The target was a HAD-superfamily hydrolase from Prevotellaceae.

Target sequence: MQTFLFDYGGTLDTSAIHWYYIFKQAYAKNPLTAHITDAQLRQAYVTGERTLASKRIIVPTDTFHDLLQKKVTIQVSALNEMQILGHIDASQCNSVIANISDYCNNIAYQTTQNSAQILKYLKQHYQLIMVSNFYGNLTTVLNEYKLISYFDDIIESAVVGVRKPDPQIWALGVKAAGTDNKSCIVVGDSYNKDIQPADSIGCQTIWFKGKEWQANNFDETLPTHVITSLSDIKKWY

Starting minibinder sequence: MITLSEEEFDELLEQFNGDYLVDDDIDVVVIYEDEDGEEVVKEFFGTSVDFEKAYEEAYQKAVDFVLELAAQ

Folding the sequences together gives this model.
């Protein structure tokens, strides 16, 4: 029996759209933040990612909505320290944080519910295992979005102490599958973090290629399949 | 080795109608237009187990790449 090893972030929660663009959409719609430039937003976004990585702010019981509120709080604080938001008081600041977080959470919710369709289809005949770089709360997030029952195991970087692109994280997924590498099919949006490392240990790979990767210098003959929609998996499985 | 601030790197990338992103796991993704006007995407990542050092490594690799692109 073949086993699917699924990436989460950028794959199931955004359908191969990078999270930066989701935040960009949210900030552009809010009147208090619509004026910020891409450079300013990227700087705030980077501050958010580095802070979450270095300070263990996310706890295992955080929902994705909780994670987004914490992340956006850091982003908005960074923008405010750059003196870009003008004169907003604490109430306006909290409103911006809630508005941005709610927008992003709604996108994640809607996308995961759509992604569930392929998971439900595949679960009828295949084992599914989650393999993800994440903050330590992935089980809670999968419960939040009603996805956890599809997966027989969850290999999360913050829990196992190994992260992509180290192929060891995919090897842990194969071990959890209880089968050989060539019977495992990796699905992920990142060529360098998902596809190349999984291929290097002998897994089959499906590259979920996002729009930002349409023109690229990757070897597109290396993946077993390249897809632009998760439903494309049905063509072969 | 030439180090650029994020603002300086953005200015450099504008010469190529380009931009960069940071992945949720501290990779740097450069997007730019090549000589034929086609969008190119290139990803850079660090190997350090320290996330901040991994980001700094990825960022510098991205800067080095675009500086070399600008030189021809």
């Amino acid at each position: 029996m073949q086993t699917f090893l699924f990436d989460y972030g950028g794959t199931l929660d955004t359908s191969a759209i990078h999270w930066y663009y989701i935040f960009k959409q949210a900030y552009a719609k809010n009147p208090l933040t619509a004026h910020i430039t891409d450079a300013q937003l990227r700087q705030a976004y980077v501050t958010g990612e580095r802070t979450l990585a270095s300070k263990r702010i996310i706890v295992p019981t955080d929902t994705f909505h909780d994670l987004l509120q914490k992340k956006v709080t850091i982003q908005v604080s960074a923008l405010n320290e750059m003196q870009i938001l003008g004169h907003i008081d604490a109430s306006q600041c909290n409103s911006v944080i809630a508005n941005i977080s709610d927008y992003c959470n709604n996108i994640a919710y809607q996308t995961t519910q759509n992604s569930a369709q392929i998971l439900k289809y595949l679960k009828q005949h295949y084992q599914l295992i989650m393999v993800s770089n994440f903050y330590g709360n992935l089980t809670t997030v999968l419960n939040e979005y009603k996805l956890i029952s599809y997966f027989d195991d969850i290999i999360e970087s913050a829990v196992v102490g190994v992260r992509k692109p180290d192929p060891q994280i995919w090897a842990l997924g194969v071990k959890a599958a209880g089968t050989d590498n060539k019977s495992c099919i990796v699905v992920g949006d990142s060529y360098n973090k998902d596809i190349q490392p999984a291929d290097s240990i002998g897994c089959q790979t499906i590259w979920f290629k996002g729009k930002e990767w349409q023109a690229n210098n990757f070897d597109e003959t290396l993946p077993t399949h390249v897809i632009t929609s998760l439903s494309d998996i049905k063509k072969w499985y | 080795m030439i180090t650029l601030s994020e603002e300086e790197f953005d200015e450099l990338l504008e010469q190529f109608n380009g931009d960069y992103l940071v992945d949720d796991d501290i990779d740097v993704v450069v997007i730019y237009e090549d000589e034929d006007g086609e969008e190119v995407v290139k990803e850079f990542f660090g190997t350090s187990v320290d996330f901040e050092k991994a980001y700094e490594e990825a960022y510098q690799k991205a800067v080095d790449f675009v500086l070399e692109l600008a030189a021809q």

All structures and binding effects described here were computed, not measured in the laboratory.

When D24S and F51Y were introduced, the predicted complex was about as tight as the starting design's. Binder loop residue D24 had only grazed the target, whereas serine made a backbone hydrogen bond to target E49 and rested against Y135. In the binder's second helix, Y51 kept the phenylalanine's contact with target A53 but lost R163, which instead hydrogen-bonded to the backbone of binder G46. The start remained the running best.

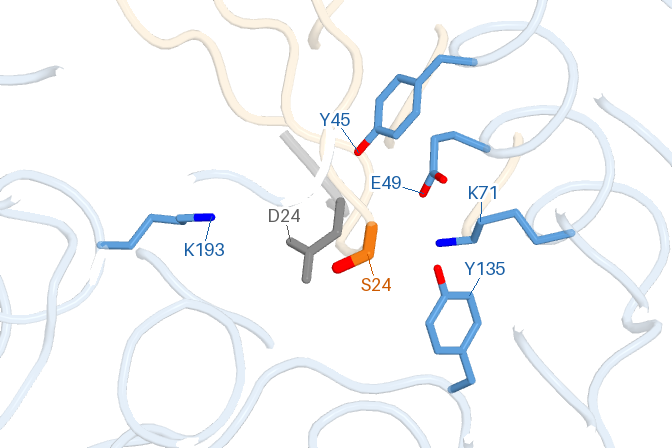
D24S near target Y45, E49, Y135 and K193, with the old side chain gray, the new one orange and target residues blue. Throughout, dashed lines are the polar contacts of just the one model drawn; the text follows the consensus of the predictions, so the two can differ.

For the D24S and Y55E mutant, expected binding was on par with the running best's. This time the serine hardly reached the target. In the second helix, binder Y55 had lain against target V46 and R50; glutamate gave up V46 and added a salt bridge to R50. Contacts with target Y45, S54 and R163 were lost elsewhere, possibly offsetting the new charge pair. Neither swap was kept.

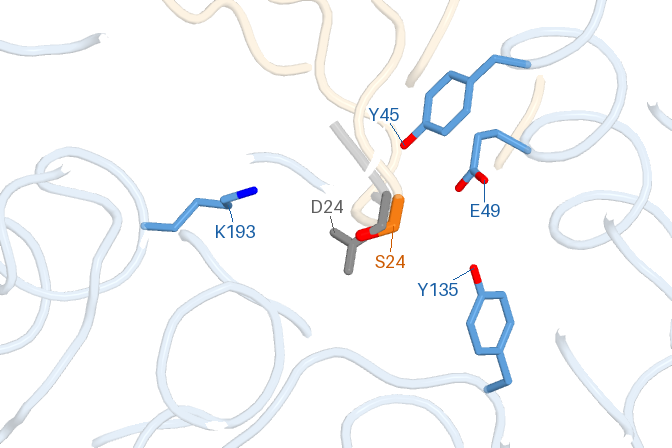
D24S with target Y45, E49, Y135 and K193.

With V29I, modelled binding held steady. Valine, on the binder's second strand, had only brushed target W213, and the longer isoleucine packed against it. That extra nonpolar contact apparently added little, and the swap was dropped.

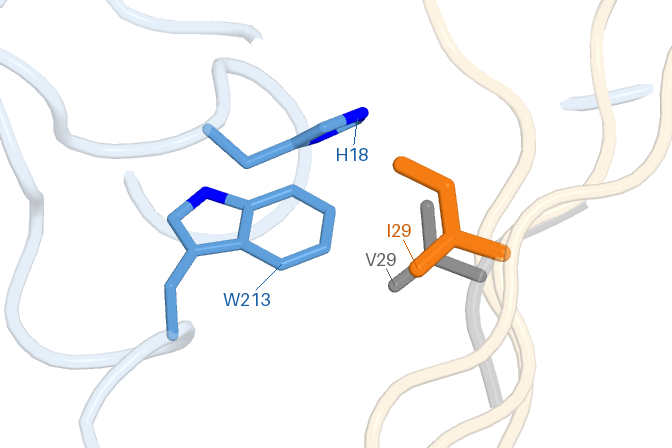
V29I beside target H18 and W213.

The K42S swap loosened the binder's predicted hold on the target and was set aside. Binder K42, on the third strand, had made no lasting contact with the target, yet the mutant could not be placed with confidence. The contacts did not explain this result.

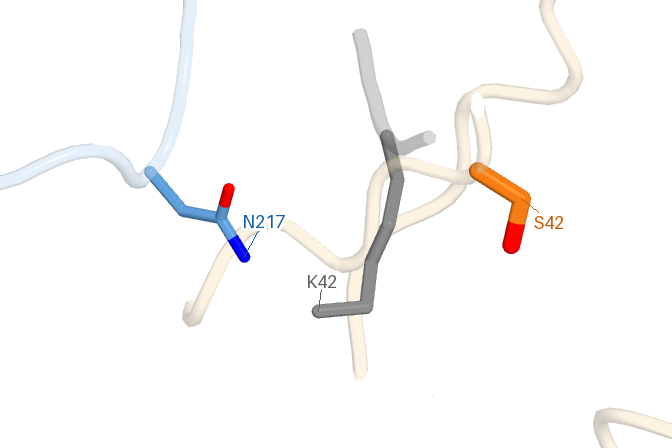
K42S laid onto the earlier design's pose, with target N217.

According to the prediction, the S48D and F51L mutant bound better, and it became the running best. Binder loop residue S48 had made a backbone hydrogen bond to target R163, which aspartate only skimmed. Leucine at 51 packed against target A53 and R163, as phenylalanine had. Elsewhere, a backbone hydrogen bond to target Y45 and some packing on K193 disappeared. These contacts gave no clear reason for the gain, and neither swap could be credited alone.

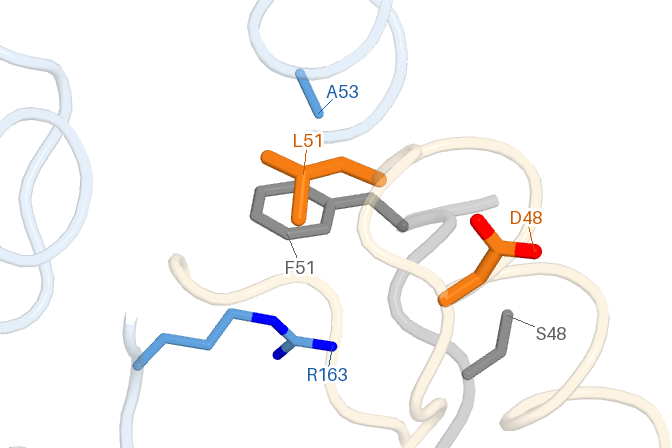
F51L and S48D with target A53 and R163.

In this model, F45Q appeared to leave the binder worse at binding. Binder loop residue F45 had covered target P165, N192 and K193, and glutamine kept only P165 and K193, while other contacts came and went. A broad aromatic ring probably suited the proline and its neighbours better than a flexible amide did. Phenylalanine stayed.

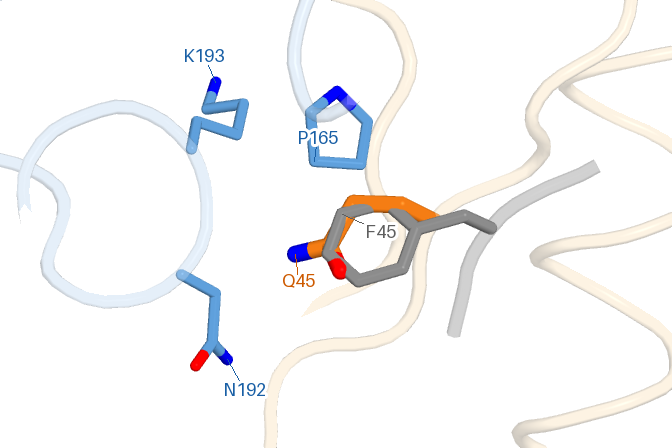
F45Q with target P165, N192 and K193.

When D27I and D48A were introduced, the computed complex was weaker, and both were discarded. In the binder's loops, D27 had formed a salt bridge with target K193, while D48 had scarcely met R163. The mutant had no reliable pose. Losing the salt bridge was a plausible cause, but the swaps were not tested separately.

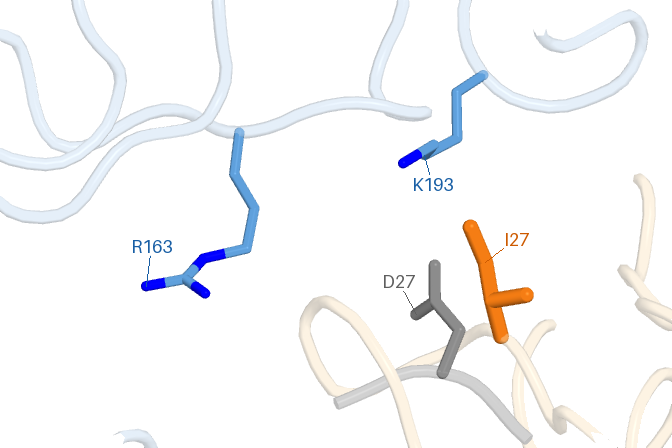
D27I with target R163 and K193.

For the D10R mutant, binding was expected to be far stronger than the running best's. In the binder's first helix, aspartate had paired with target R42, whereas arginine lay against Q43. Binder Y20 lost its backbone hydrogen bond and packing with target R42 and settled on V46, while binder V22 and D25 gained packing on target E49 and K193, respectively. The benefit may have come from this wider rearrangement, despite the lost salt bridge. D10R was carried forward.

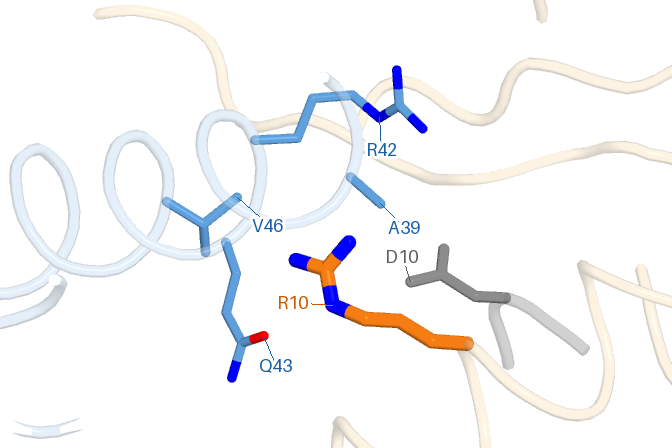
D10R with target A39, R42, Q43 and V46.

With V22K and V40N, predicted binding deteriorated sharply, and neither was retained. Binder V22, on the first strand, had packed against target V46 and E49, while V40, on the third, had only grazed target N216. No dependable pose emerged. Replacing a compact, strand-favoring valine at the interface seemed the likelier cause, though this pair could not establish it.

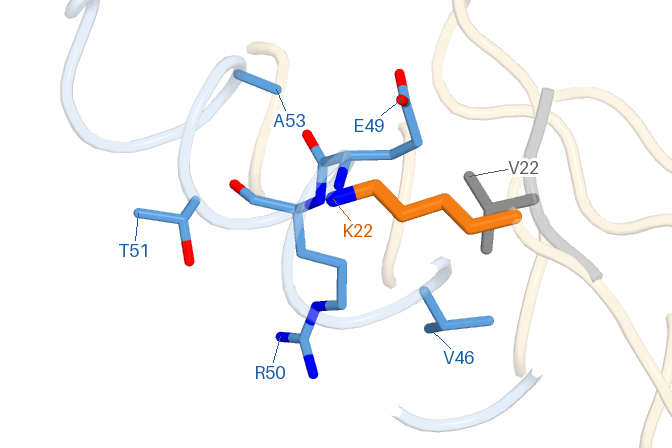
V22K laid onto the earlier design's pose, with target V46, E49, R50 and A53.

The E6V swap made the modelled hold neither tighter nor looser. Binder E6, in the first helix, had formed a salt bridge with target R50, and valine made no consistent contact. The bridge seemed dispensable, as charge pairs exposed to water often are. The running best kept E6.

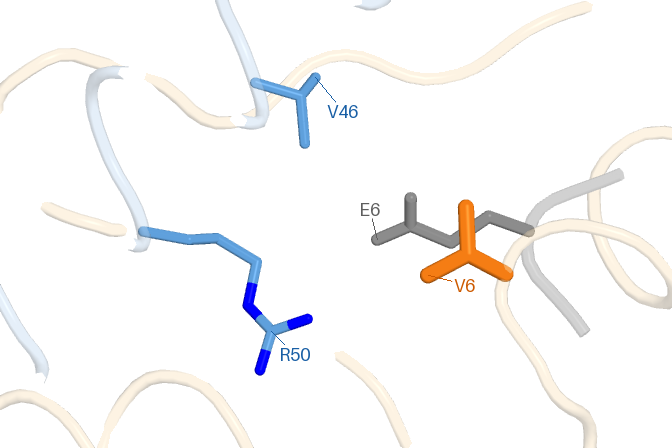
E6V with target V46 and R50.

According to the prediction, the Y55Q mutant bound better than the running best, which it replaced. Tyrosine had packed against target R50, whereas glutamine only brushed E49, R50 and A53. Binder E56 gained a salt bridge to target R50, binder E6 packed against the same arginine, and binder D50 paired with target R56, although binder I26 and L51 lost some packing. Removing the bulky ring may have let the acidic side chains approach these arginines.

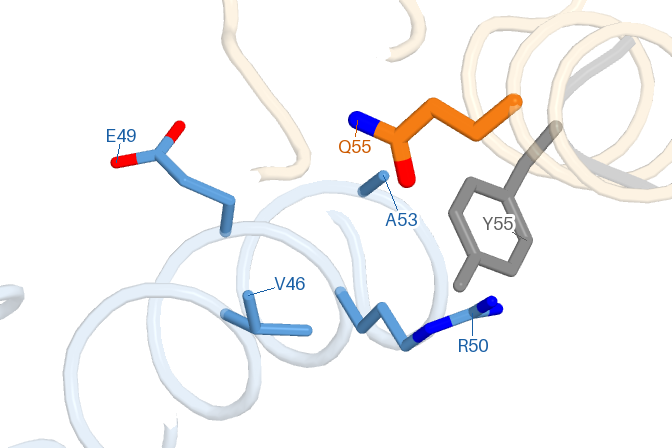
Y55Q with target V46, E49, R50 and A53.

In this model, L21K appeared to leave the binder far worse at binding. Binder L21, on the first strand, had nestled among target Y20, R42, Y45 and W213, and the lysine mutant found no convincing placement. This largely aromatic site probably suited a hydrophobic side chain much better than a positive charge, especially beside an arginine. Leucine was retained.

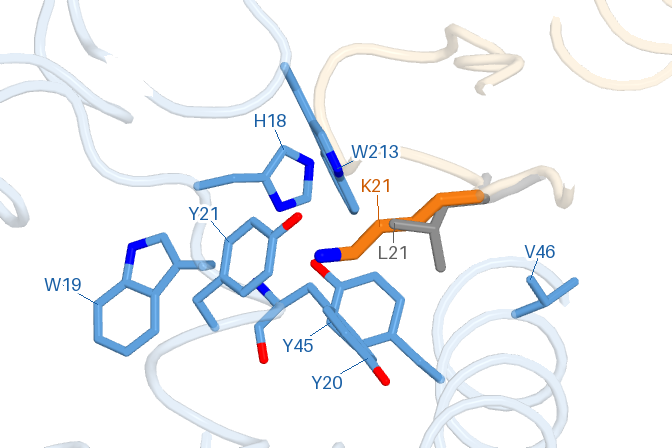
L21K laid onto the earlier design's pose, with target H18, Y20, Y45 and W213.

When D23E and D24P were introduced, the predicted complex was much weaker, so both were left behind. In the binder's loop, D23 had hydrogen-bonded to target H18, and D24 had rested on Y135, near the like charge of E49. Both new residues instead lay against target W213, with proline also meeting Y45 and E49. Binder D19 lost its salt bridge and packing with target R42, and binder L21 lost target Y45, suggesting that the binder had shifted unfavorably.

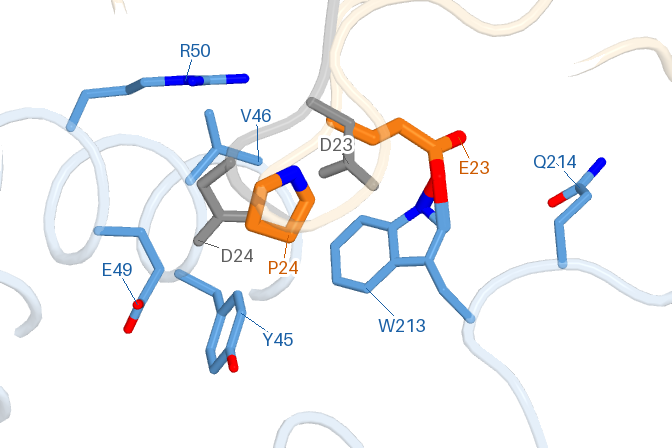
D24P and D23E, with the old binder laid onto the new pose, near target Y45, E49 and W213.

For the L21A and L51I mutant, expected binding was far weaker than the running best's. Binder L21 had occupied the aromatic site and L51 had touched target A53, but the mutant's pose was uncertain. Alanine was probably too small to fill the site, although a cost from β-branched isoleucine in the helix could not be excluded. Neither swap was adopted.

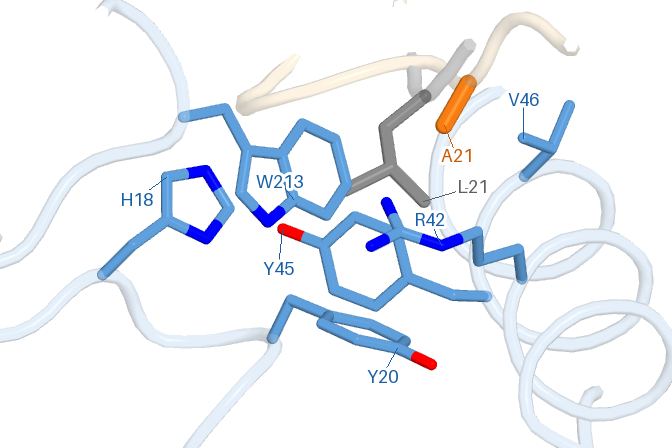
L21A with target Y20, R42, Y45 and W213.

With V22K and I31W, computed binding fell steeply, and the running best stood. Binder V22 had contacted target V46 and E49, and I31, on the binder's second strand, had packed against target W213. The mutant could not be positioned reliably. Both mutants containing V22K thus fared badly, casting suspicion on the lysine, though tryptophan might also have crowded target W213.

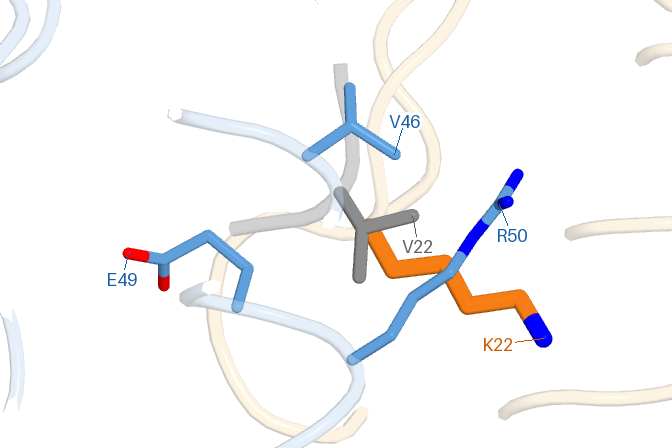
V22K with target V46, E49 and R50.

D24P on its own greatly loosened the predicted hold and was rejected. Proline removed the like-charge pairing with target E49 but barely reached that residue or Y135, against which aspartate had packed. Since serine had been tolerated here in earlier paired swaps, the likelier problem was proline's rigid backbone and missing amide hydrogen, rather than the lost charge.

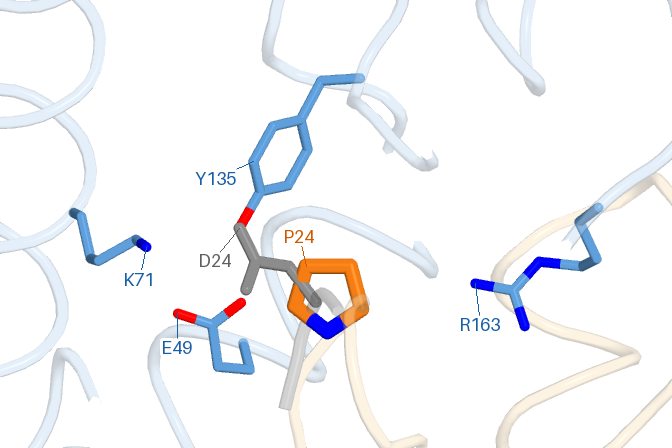
D24P with target E49, K71, Y135 and R163.

According to the prediction, the Q55A mutant bound worse than the running best. Glutamine's light contacts with target E49, R50 and A53 shrank to a graze of R50. Binder D24 took over the salt bridge to target K193 from D25 and gained contact with target N133, while binder V49 lost target G161. Alanine may have been too short for this position, though such faint contacts explained little. Glutamine stayed.

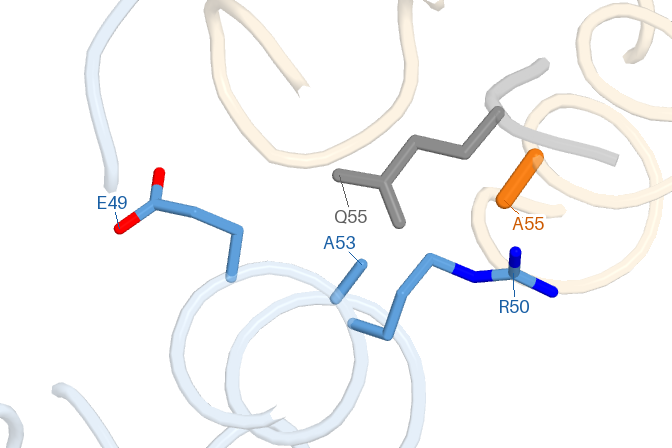
Q55A with target E49, R50 and A53.

In this model, V22E appeared to leave the binder much worse at binding, and it was not kept. Valine had packed against target V46 and E49, and the mutant gave no trustworthy pose. Glutamate might have been repelled by E49, but the lysine mutants had also fared badly, so loss of a compact nonpolar side chain fitted the results better.

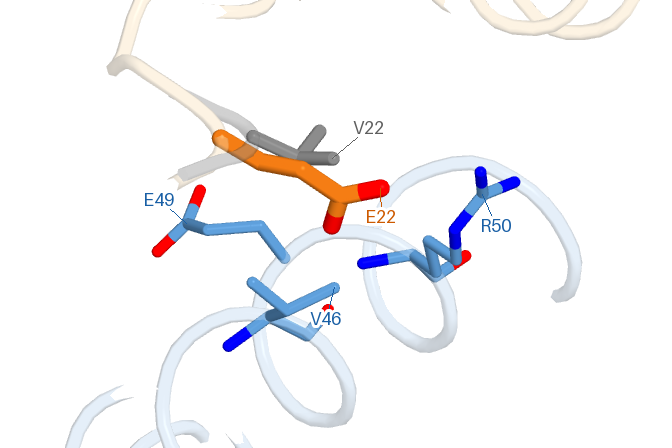
V22E laid onto the earlier design's pose, with target V46, E49 and R50.

The best design overall carried D10R, S48D, F51L and Y55Q. It was predicted to bind far better than the start, and its interface was modelled with confidence.

Final sequence: MITLSEEEFRELLEQFNGDYLVDDDIDVVVIYEDEDGEEVVKEFFGTDVDLEKAQEEAYQKAVDFVLELAAQ

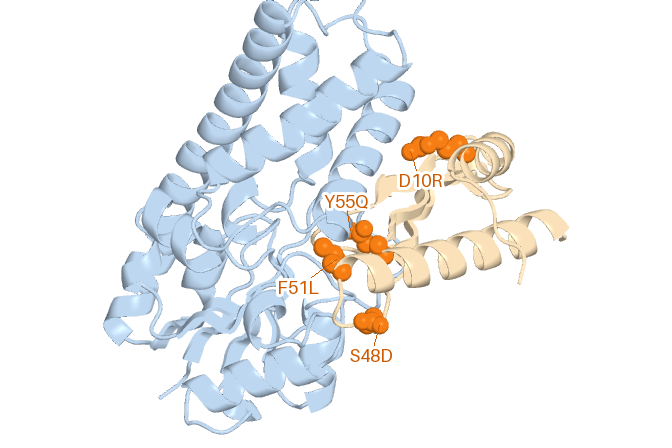
The final complex, with the target pale blue, the binder pale orange and the side chains that differ from the start as orange spheres.

Taken together, the predictions favored a hydrophobic center on the binder's first strand: leucine at 21 among target Y20, R42, Y45 and W213, and valine at 22 against target V46 and E49. They also preferred phenylalanine to glutamine at binder position 45, over target P165, N192 and K193. Binder I31 and V41 already packed on target W213, and more bulk at 29 brought no predicted gain.

Around that center, acidic binder residues met basic target ones: D19 with R42, D25 with K193, D27 with R163, D50 with R56, and E6 and E56 with R50. Not every salt bridge counted, since E6 was replaceable and arginine was strongly favored over aspartate at binder position 10. In and near the second helix, the predictions favored a mid-sized polar glutamine at 55 over tyrosine or alanine, and D48 with L51 as a pair. They weighed most heavily against charge at binder positions 21 or 22 and proline at 24. They also disfavored K42S, for reasons the contacts left open, and the paired swaps that shrank L21 or removed the acids at 27 and 48.